The starting design is a nanobody modelled against a CBS domain-containing protein from an Armatimonadota bacterium. Every structure and binding effect described here is computed, and none is measured.

Target: MNLSEIMTKELVTCTADETLTQAAKKMGDANVGSCPVVEGEQLVGLLTDRDIATRAVAKGLDPSTTKVSQVMTRDVITGHPQMSIEDACELLSENQIRRLPVVEGKKLVGFVALADLAIDVDEEEMVAETLHKISMPSKW

Starting design: QVQLQESGGGLVQAGGSLRLSCVASGRTISNDLMVWFRQAPGKERKFVAAIYKEKSIYAESVKGRFTISRDNAKNTVHLQMNSLKPEDTAVYYCHSIDQNRDADYWGKGTQVTVSS

Numbering is sequential along each chain, not by an antibody scheme. The binder's Leu33 (CDR1) and Tyr52 (CDR2) cover a helical target patch spanning Leu114 to Ile119, while its framework Phe47 lies against target Ala128 and Leu131. CDR3 reaches target Val32, Asp49, Arg98 and Ser135. Each design below alters the binder and is compared with the parent, the best design so far.

The variant with Ala50 to Gly and Ile57 to Tyr, both in CDR2, shows reduced predicted binding. In the parent, Ala50 grazes target Ile119, and Ile57 lightly touches the stretch from target Ala118 to Val127. The variant has no reliable pose, so contacts cannot explain the loss.

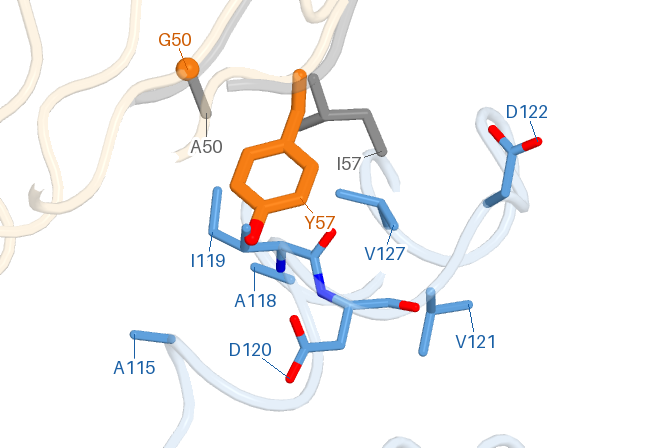
Ile57 to Tyr and Ala50 to Gly, overlaid on the parent's pose near target Ile119 and Val121, with old side chains gray, new ones orange and target residues blue. Each close-up shows one of several predicted models, with close polar atoms joined by dashes; only those that persist from model to model count as bonds in the text.

When introduced into CDR3, Asp102 to Asn has essentially no effect on predicted binding. Both residues lie against target Arg98 and hydrogen-bond to its backbone. Asn adds another hydrogen bond to that arginine, perhaps offsetting the lost negative charge. The parent stays.

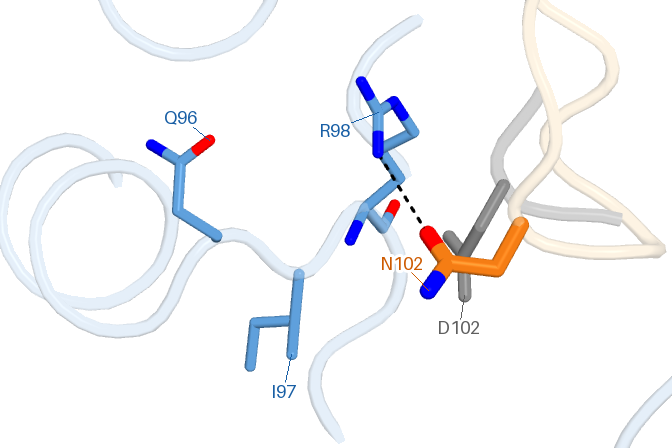
Asp102 to Asn beside target Gln96, Ile97 and Arg98.

With Asp102 to Ser and Asp104 to Val, the binder is expected to bind about as strongly as the parent. Ser102 only brushes target Arg98, and Val104 replaces a salt bridge to it with nonpolar contact. Neither acid seems essential here, but the substitutions are not kept.

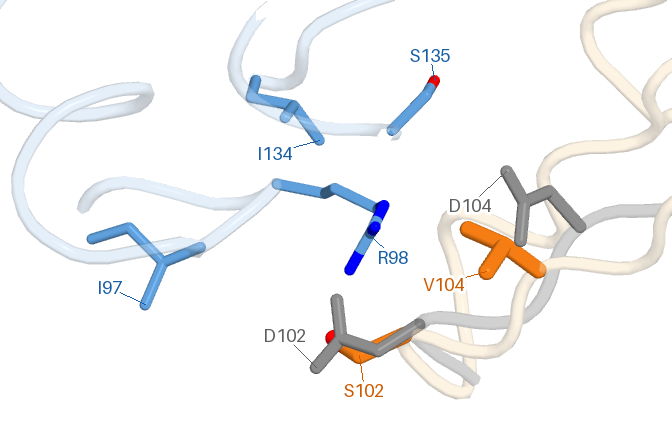
Asp102 to Ser and Asp104 to Val near target Arg98 and Ser135.

The Ile57 to Arg variant is predicted to gain affinity. Where Ile made only glancing contacts, Arg hydrogen-bonds to the backbone of target Val121, in the loop between helices. A long hydrogen-bond donor plausibly suits this loop, with its backbone carbonyls and acidic neighbours. Binder Leu33 also gains contact with target Ala115. This design becomes the parent.

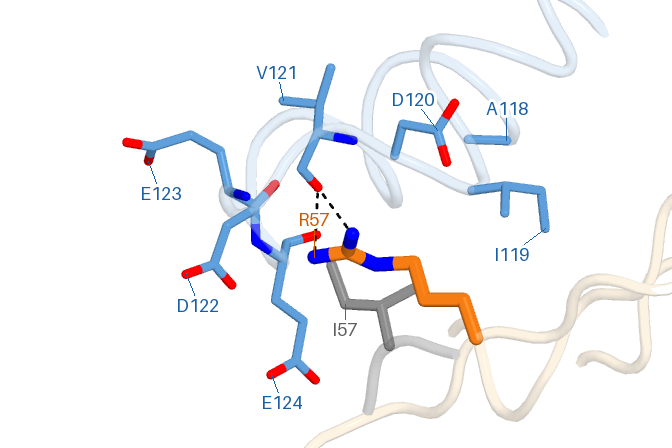
Ile57 to Arg beside the target stretch from Ala118 to Glu124.

The variant combining Ile51 to Val, Asp102 to Asn and Ala103 to Arg looks, in the model, like a better binder than the parent. Asn102 extends the hydrogen bonding around target Arg98 to the backbone of Gln96 and touches Ile97. Positions 51 and 103 remain marginal to the interface. Asn102 alone was neutral in an earlier parent, so it cannot simply take the credit. All three carry forward.

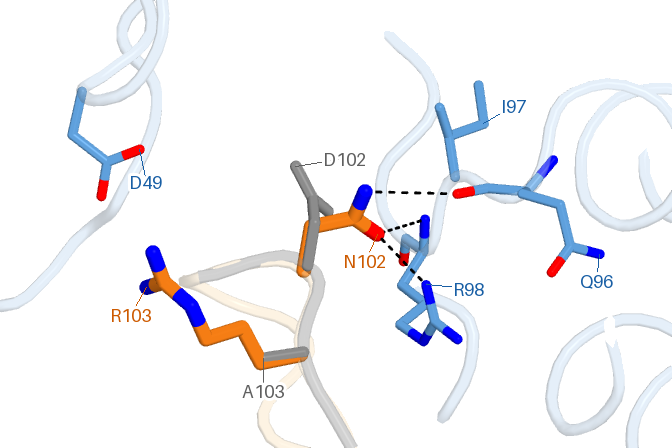
Asp102 to Asn and Ala103 to Arg near target Gln96 to Arg98, with the earlier binder overlaid on the new pose.

Introduced together, Leu33 to Asn, Tyr58 to Asn and Ala59 to Glu are a major setback for predicted binding, and no dependable pose emerges. Leu33 had covered target Leu114, Ala115, Ala118 and Ile119, a nonpolar surface ill suited to an amide. Glu59 would also bring negative charge near target Glu124. Either could contribute.

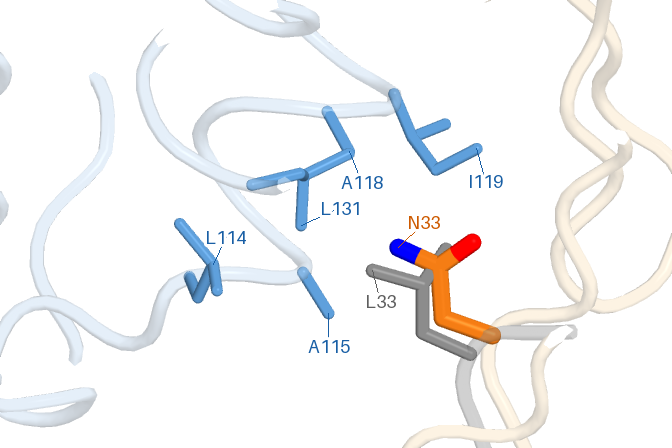
Leu33 to Asn against target Leu114, Ala115, Ala118 and Ile119.

The variant with Tyr58 to Pro and Gln99 to Phe shows roughly unchanged predicted binding. Position 58 loses its faint contact with target Glu124. Phe99 gives up hydrogen bonds to the backbone of target Leu114 and Ala115 and instead rests against Arg98, Ala113 and Ala115, possibly an even trade. The parent stays.

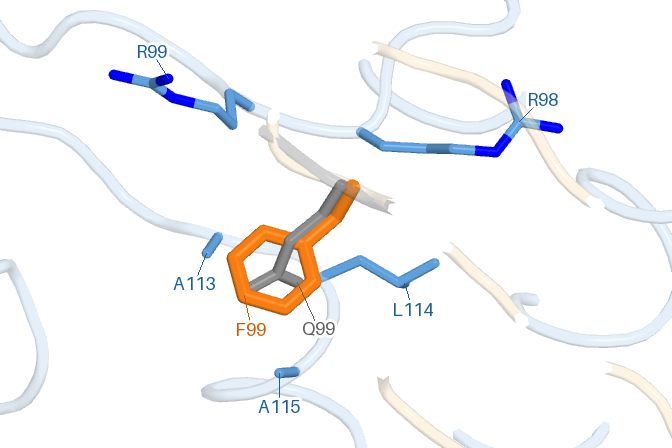
Gln99 to Phe near target Arg98, Ala113, Leu114 and Ala115.

When introduced together, Tyr58 to Thr and Arg101 to His improve predicted binding. Arg101 had hydrogen-bonded to target Asn31, whereas the compact His ring lies along the target loop of Asn31, Val32 and Gly33. Thr58 makes no lasting contact. The closer fit of His is a plausible cause, though it is not isolated. Both carry forward.

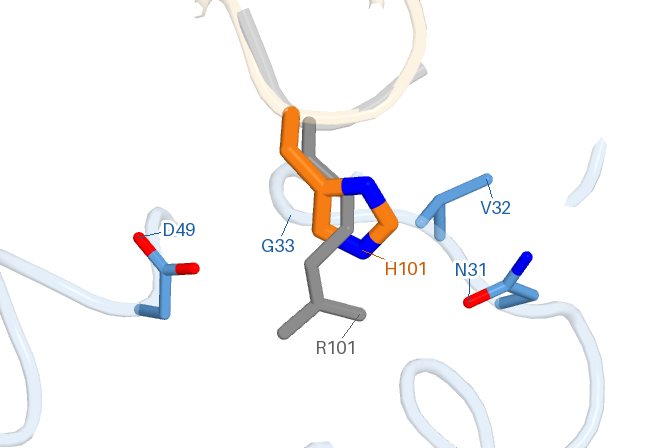
Arg101 to His beside target Asn31, Val32 and Gly33.

With Ala59 to Val in CDR2, the binder is expected to bind more strongly than the parent. Ala scarcely reached target Glu124, while the larger Val rests against it, probably using the nonpolar part of that helical side chain. This design becomes the parent.

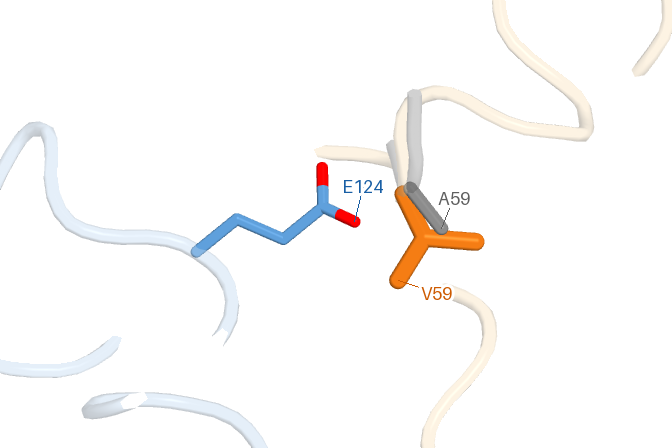
Ala59 to Val beside target Glu124.

The variant with Leu33 to Val, Ser56 to Phe and Ile97 to Asn is predicted to lose much affinity. Of the target's nonpolar patch, the shorter Val33 reaches only Ala115. Asn97 hydrogen-bonds to target Arg98 in place of nonpolar contact, and position 56 stays peripheral. Framework contacts with target His132 and Ser135 also go. Poorer coverage of the patch is a likely contributor.

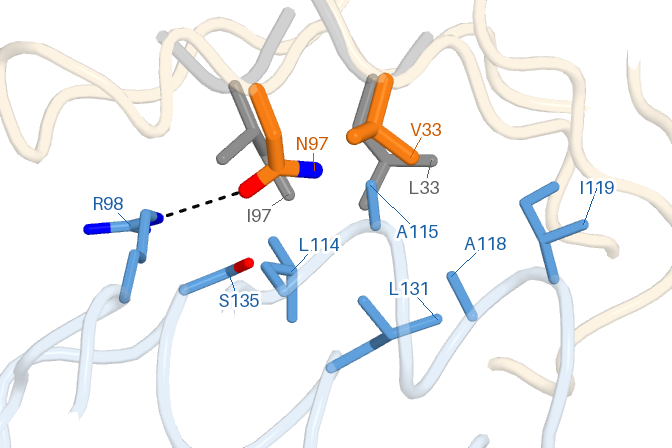
Leu33 to Val and Ile97 to Asn near target Arg98, Leu114 and Ala115.

The Leu33 to Met variant looks like a worse binder than the parent in the model. Met touches the same target residues as Leu, so the contacts do not explain the drop. Branched Leu may fit more snugly, or cost less to hold still than flexible Met.

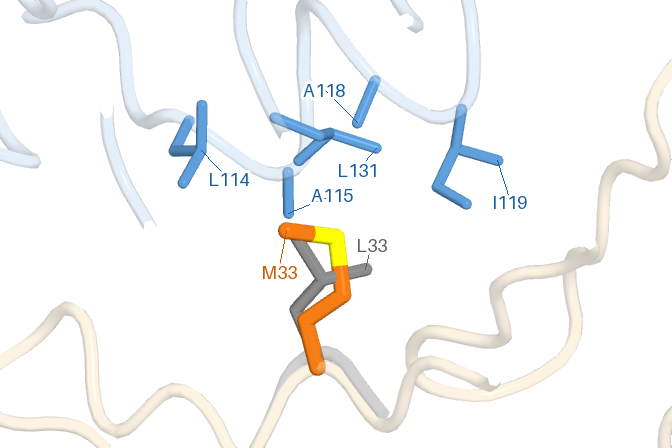
Leu33 to Met against target Leu114, Ala115, Ala118 and Ile119.

Introduced into this parent, Arg57 to Ile is a large setback for predicted binding. Ile settles against target Asp122, Glu124 and Val127, but its side chain cannot replace the hydrogen bonds to the backbone of Ala118 and Val121. Binder Leu33, Tyr52 and Val59 also lose contacts, suggesting that Arg57 helps seat its neighbours.

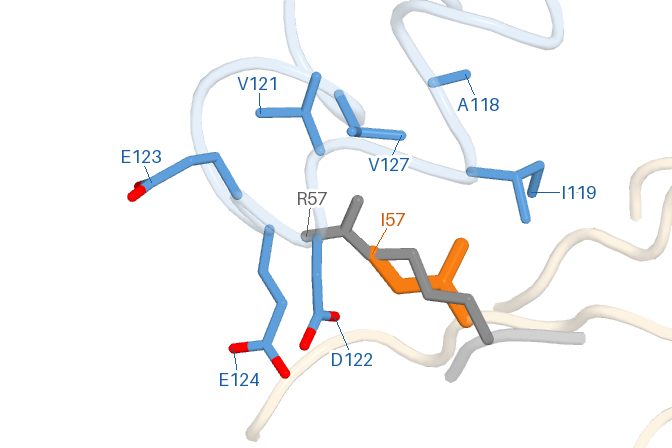
Arg57 to Ile near target Ala118, Val121, Asp122, Glu124 and Val127.

The variant with Leu33 to Gly, Val51 to Trp and Asn102 to Phe shows sharply reduced predicted binding, with no trustworthy pose. Gly removes the side chain covering the target's nonpolar patch, Trp adds bulk at a marginal position, and the Phe ring cannot hydrogen-bond to target Gln96 or Arg98. Their effects cannot be separated.

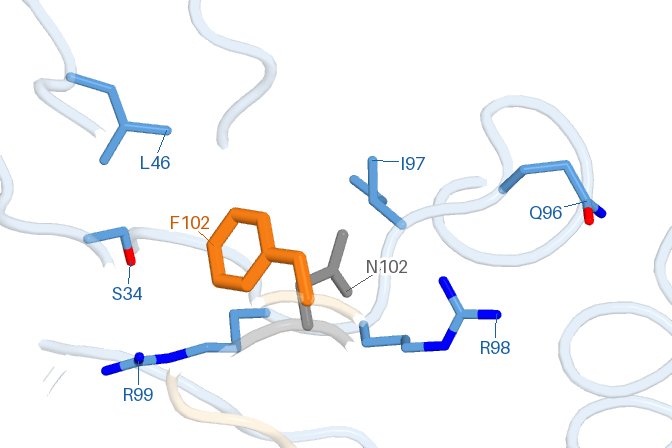
Asn102 to Phe beside target Gln96, Ile97 and Arg98.

When introduced together, Ser56 to Thr, His101 to Arg and Asn102 to Asp greatly impair predicted binding. Arg101 forms a salt bridge with target Asp49 but no longer lies against target Gly33. Asp102 still bonds to target Arg98 but loses Gln96, and Thr56 remains peripheral. Framework contacts with target His132 and Ser135 disappear. The salt bridge apparently does not make up for these losses.

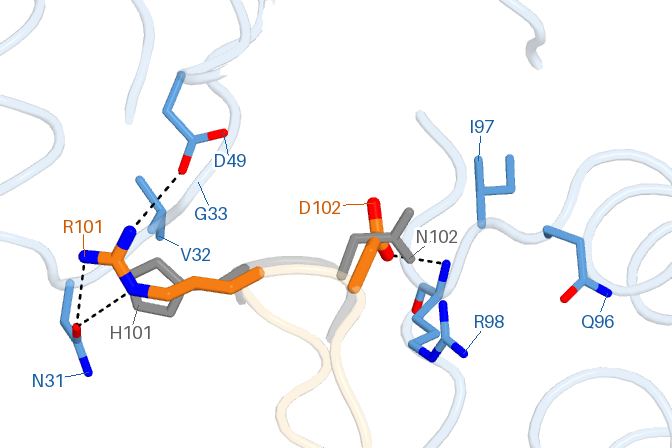
His101 to Arg and Asn102 to Asp near target Asn31, Asp49, Gln96 and Arg98.

With Arg57 to Lys and Thr58 to Gly, the binder is expected to bind more weakly than the parent. Lys keeps the hydrogen bond to the backbone of target Val121 and touches Ile119, but loses the bond to Ala118. Charge alone may not replace the forked head of Arg, although Gly58, which makes no lasting contact, could also loosen CDR2.

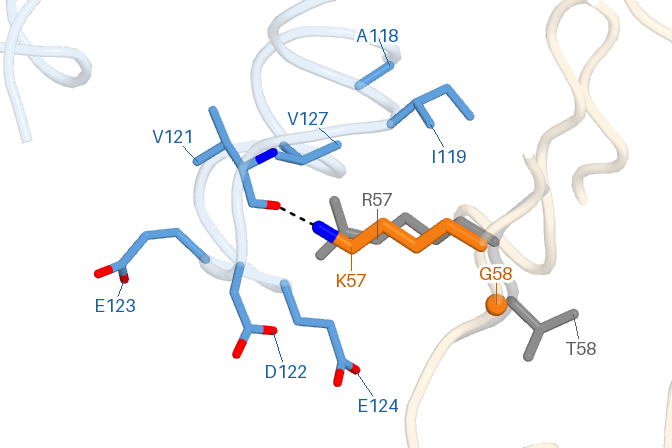
Arg57 to Lys and Thr58 to Gly near target Ala118, Ile119, Val121 and Glu124.

The variant with Tyr52 to Phe, His95 to Thr and Ile97 to Arg is predicted to lose a great deal of affinity, and its pose is unresolved. In the parent, Tyr52 covers target Ala115 and Ile119, His95 hydrogen-bonds to target Ser135, and Ile97 rests on target Arg98 and Leu114. Thr may fall short of that serine, and Arg97 would put like charges together.

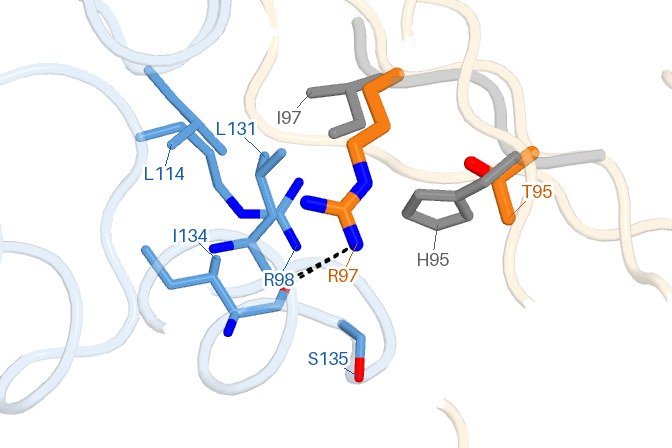
Ile97 to Arg and His95 to Thr near target Arg98, Leu114 and Ser135.

The variant with Gln99 to Trp and Asn102 to Leu looks far worse than the parent in predicted binding, and no convincing pose is found. Both substitutions replace amides that hydrogen-bond to target backbone, around Leu114 and Arg98 respectively. Phe99 was tolerated earlier, so the greater bulk of Trp or the loss of polarity at 102 may be responsible.

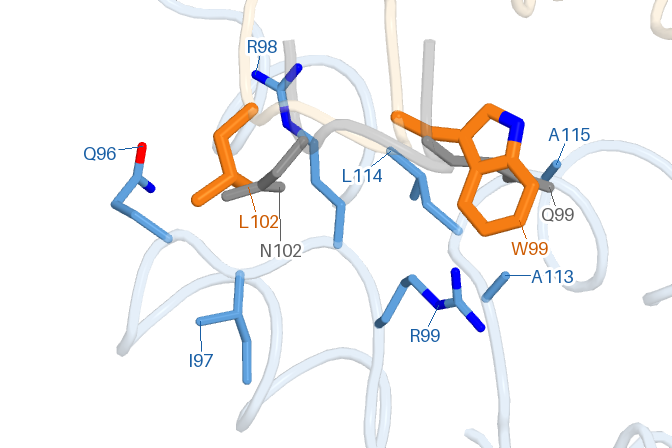
Gln99 to Trp and Asn102 to Leu near target Gln96, Arg98, Leu114 and Ala115.

The best design overall is the parent established by Ala59 to Val. It carries Val51, Arg57, Thr58, Val59, His101, Asn102 and Arg103, has a confidently modelled interface, and is predicted to bind far better than the start.

Final design: QVQLQESGGGLVQAGGSLRLSCVASGRTISNDLMVWFRQAPGKERKFVAAVYKEKSRTVESVKGRFTISRDNAKNTVHLQMNSLKPEDTAVYYCHSIDQNHNRDYWGKGTQVTVSS

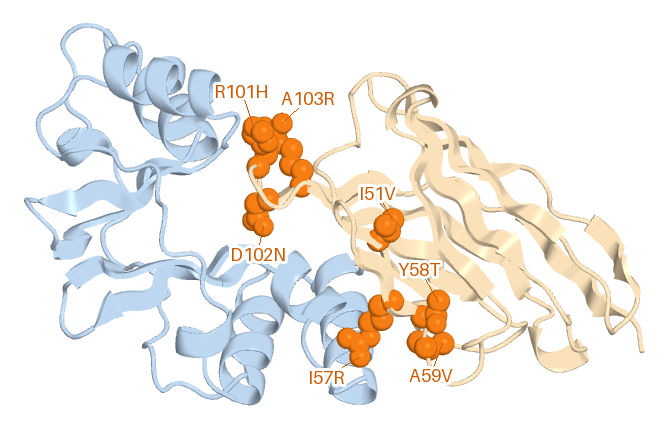
The final complex, with the target pale blue, the binder pale orange and side chains that differ from the start as orange spheres.

Against this target, the predictions favor nonpolar cover over the helices, bordered by hydrogen bonds to backbone. Single substitutions give the clearest preferences: Leu at binder position 33 for the target patch from Leu114 to Ile119, Arg at 57 for the backbone of target Ala118 and Val121, and Val at 59 against target Glu124. Evidence from combined substitutions supports a compact His at 101 along target Asn31 to Gly33, and Asn at 102 for target Gln96 and Arg98. The binder's Tyr52 and Ile97 extend the nonpolar cover, while its Phe37, Phe47, His95 and Trp106 meet the target helix bearing Leu131 and Ser135, though none is tested alone. Positions 58, 99 and 104 appear more tolerant. The predictions argue against smaller, polar or more flexible residues at 33, a nonpolar residue at 57, and trading a close CDR3 fit for a salt bridge. More tentatively, they disfavor large nonpolar groups at 102 and like charges facing target Arg98 from position 97 or Glu124 from position 59.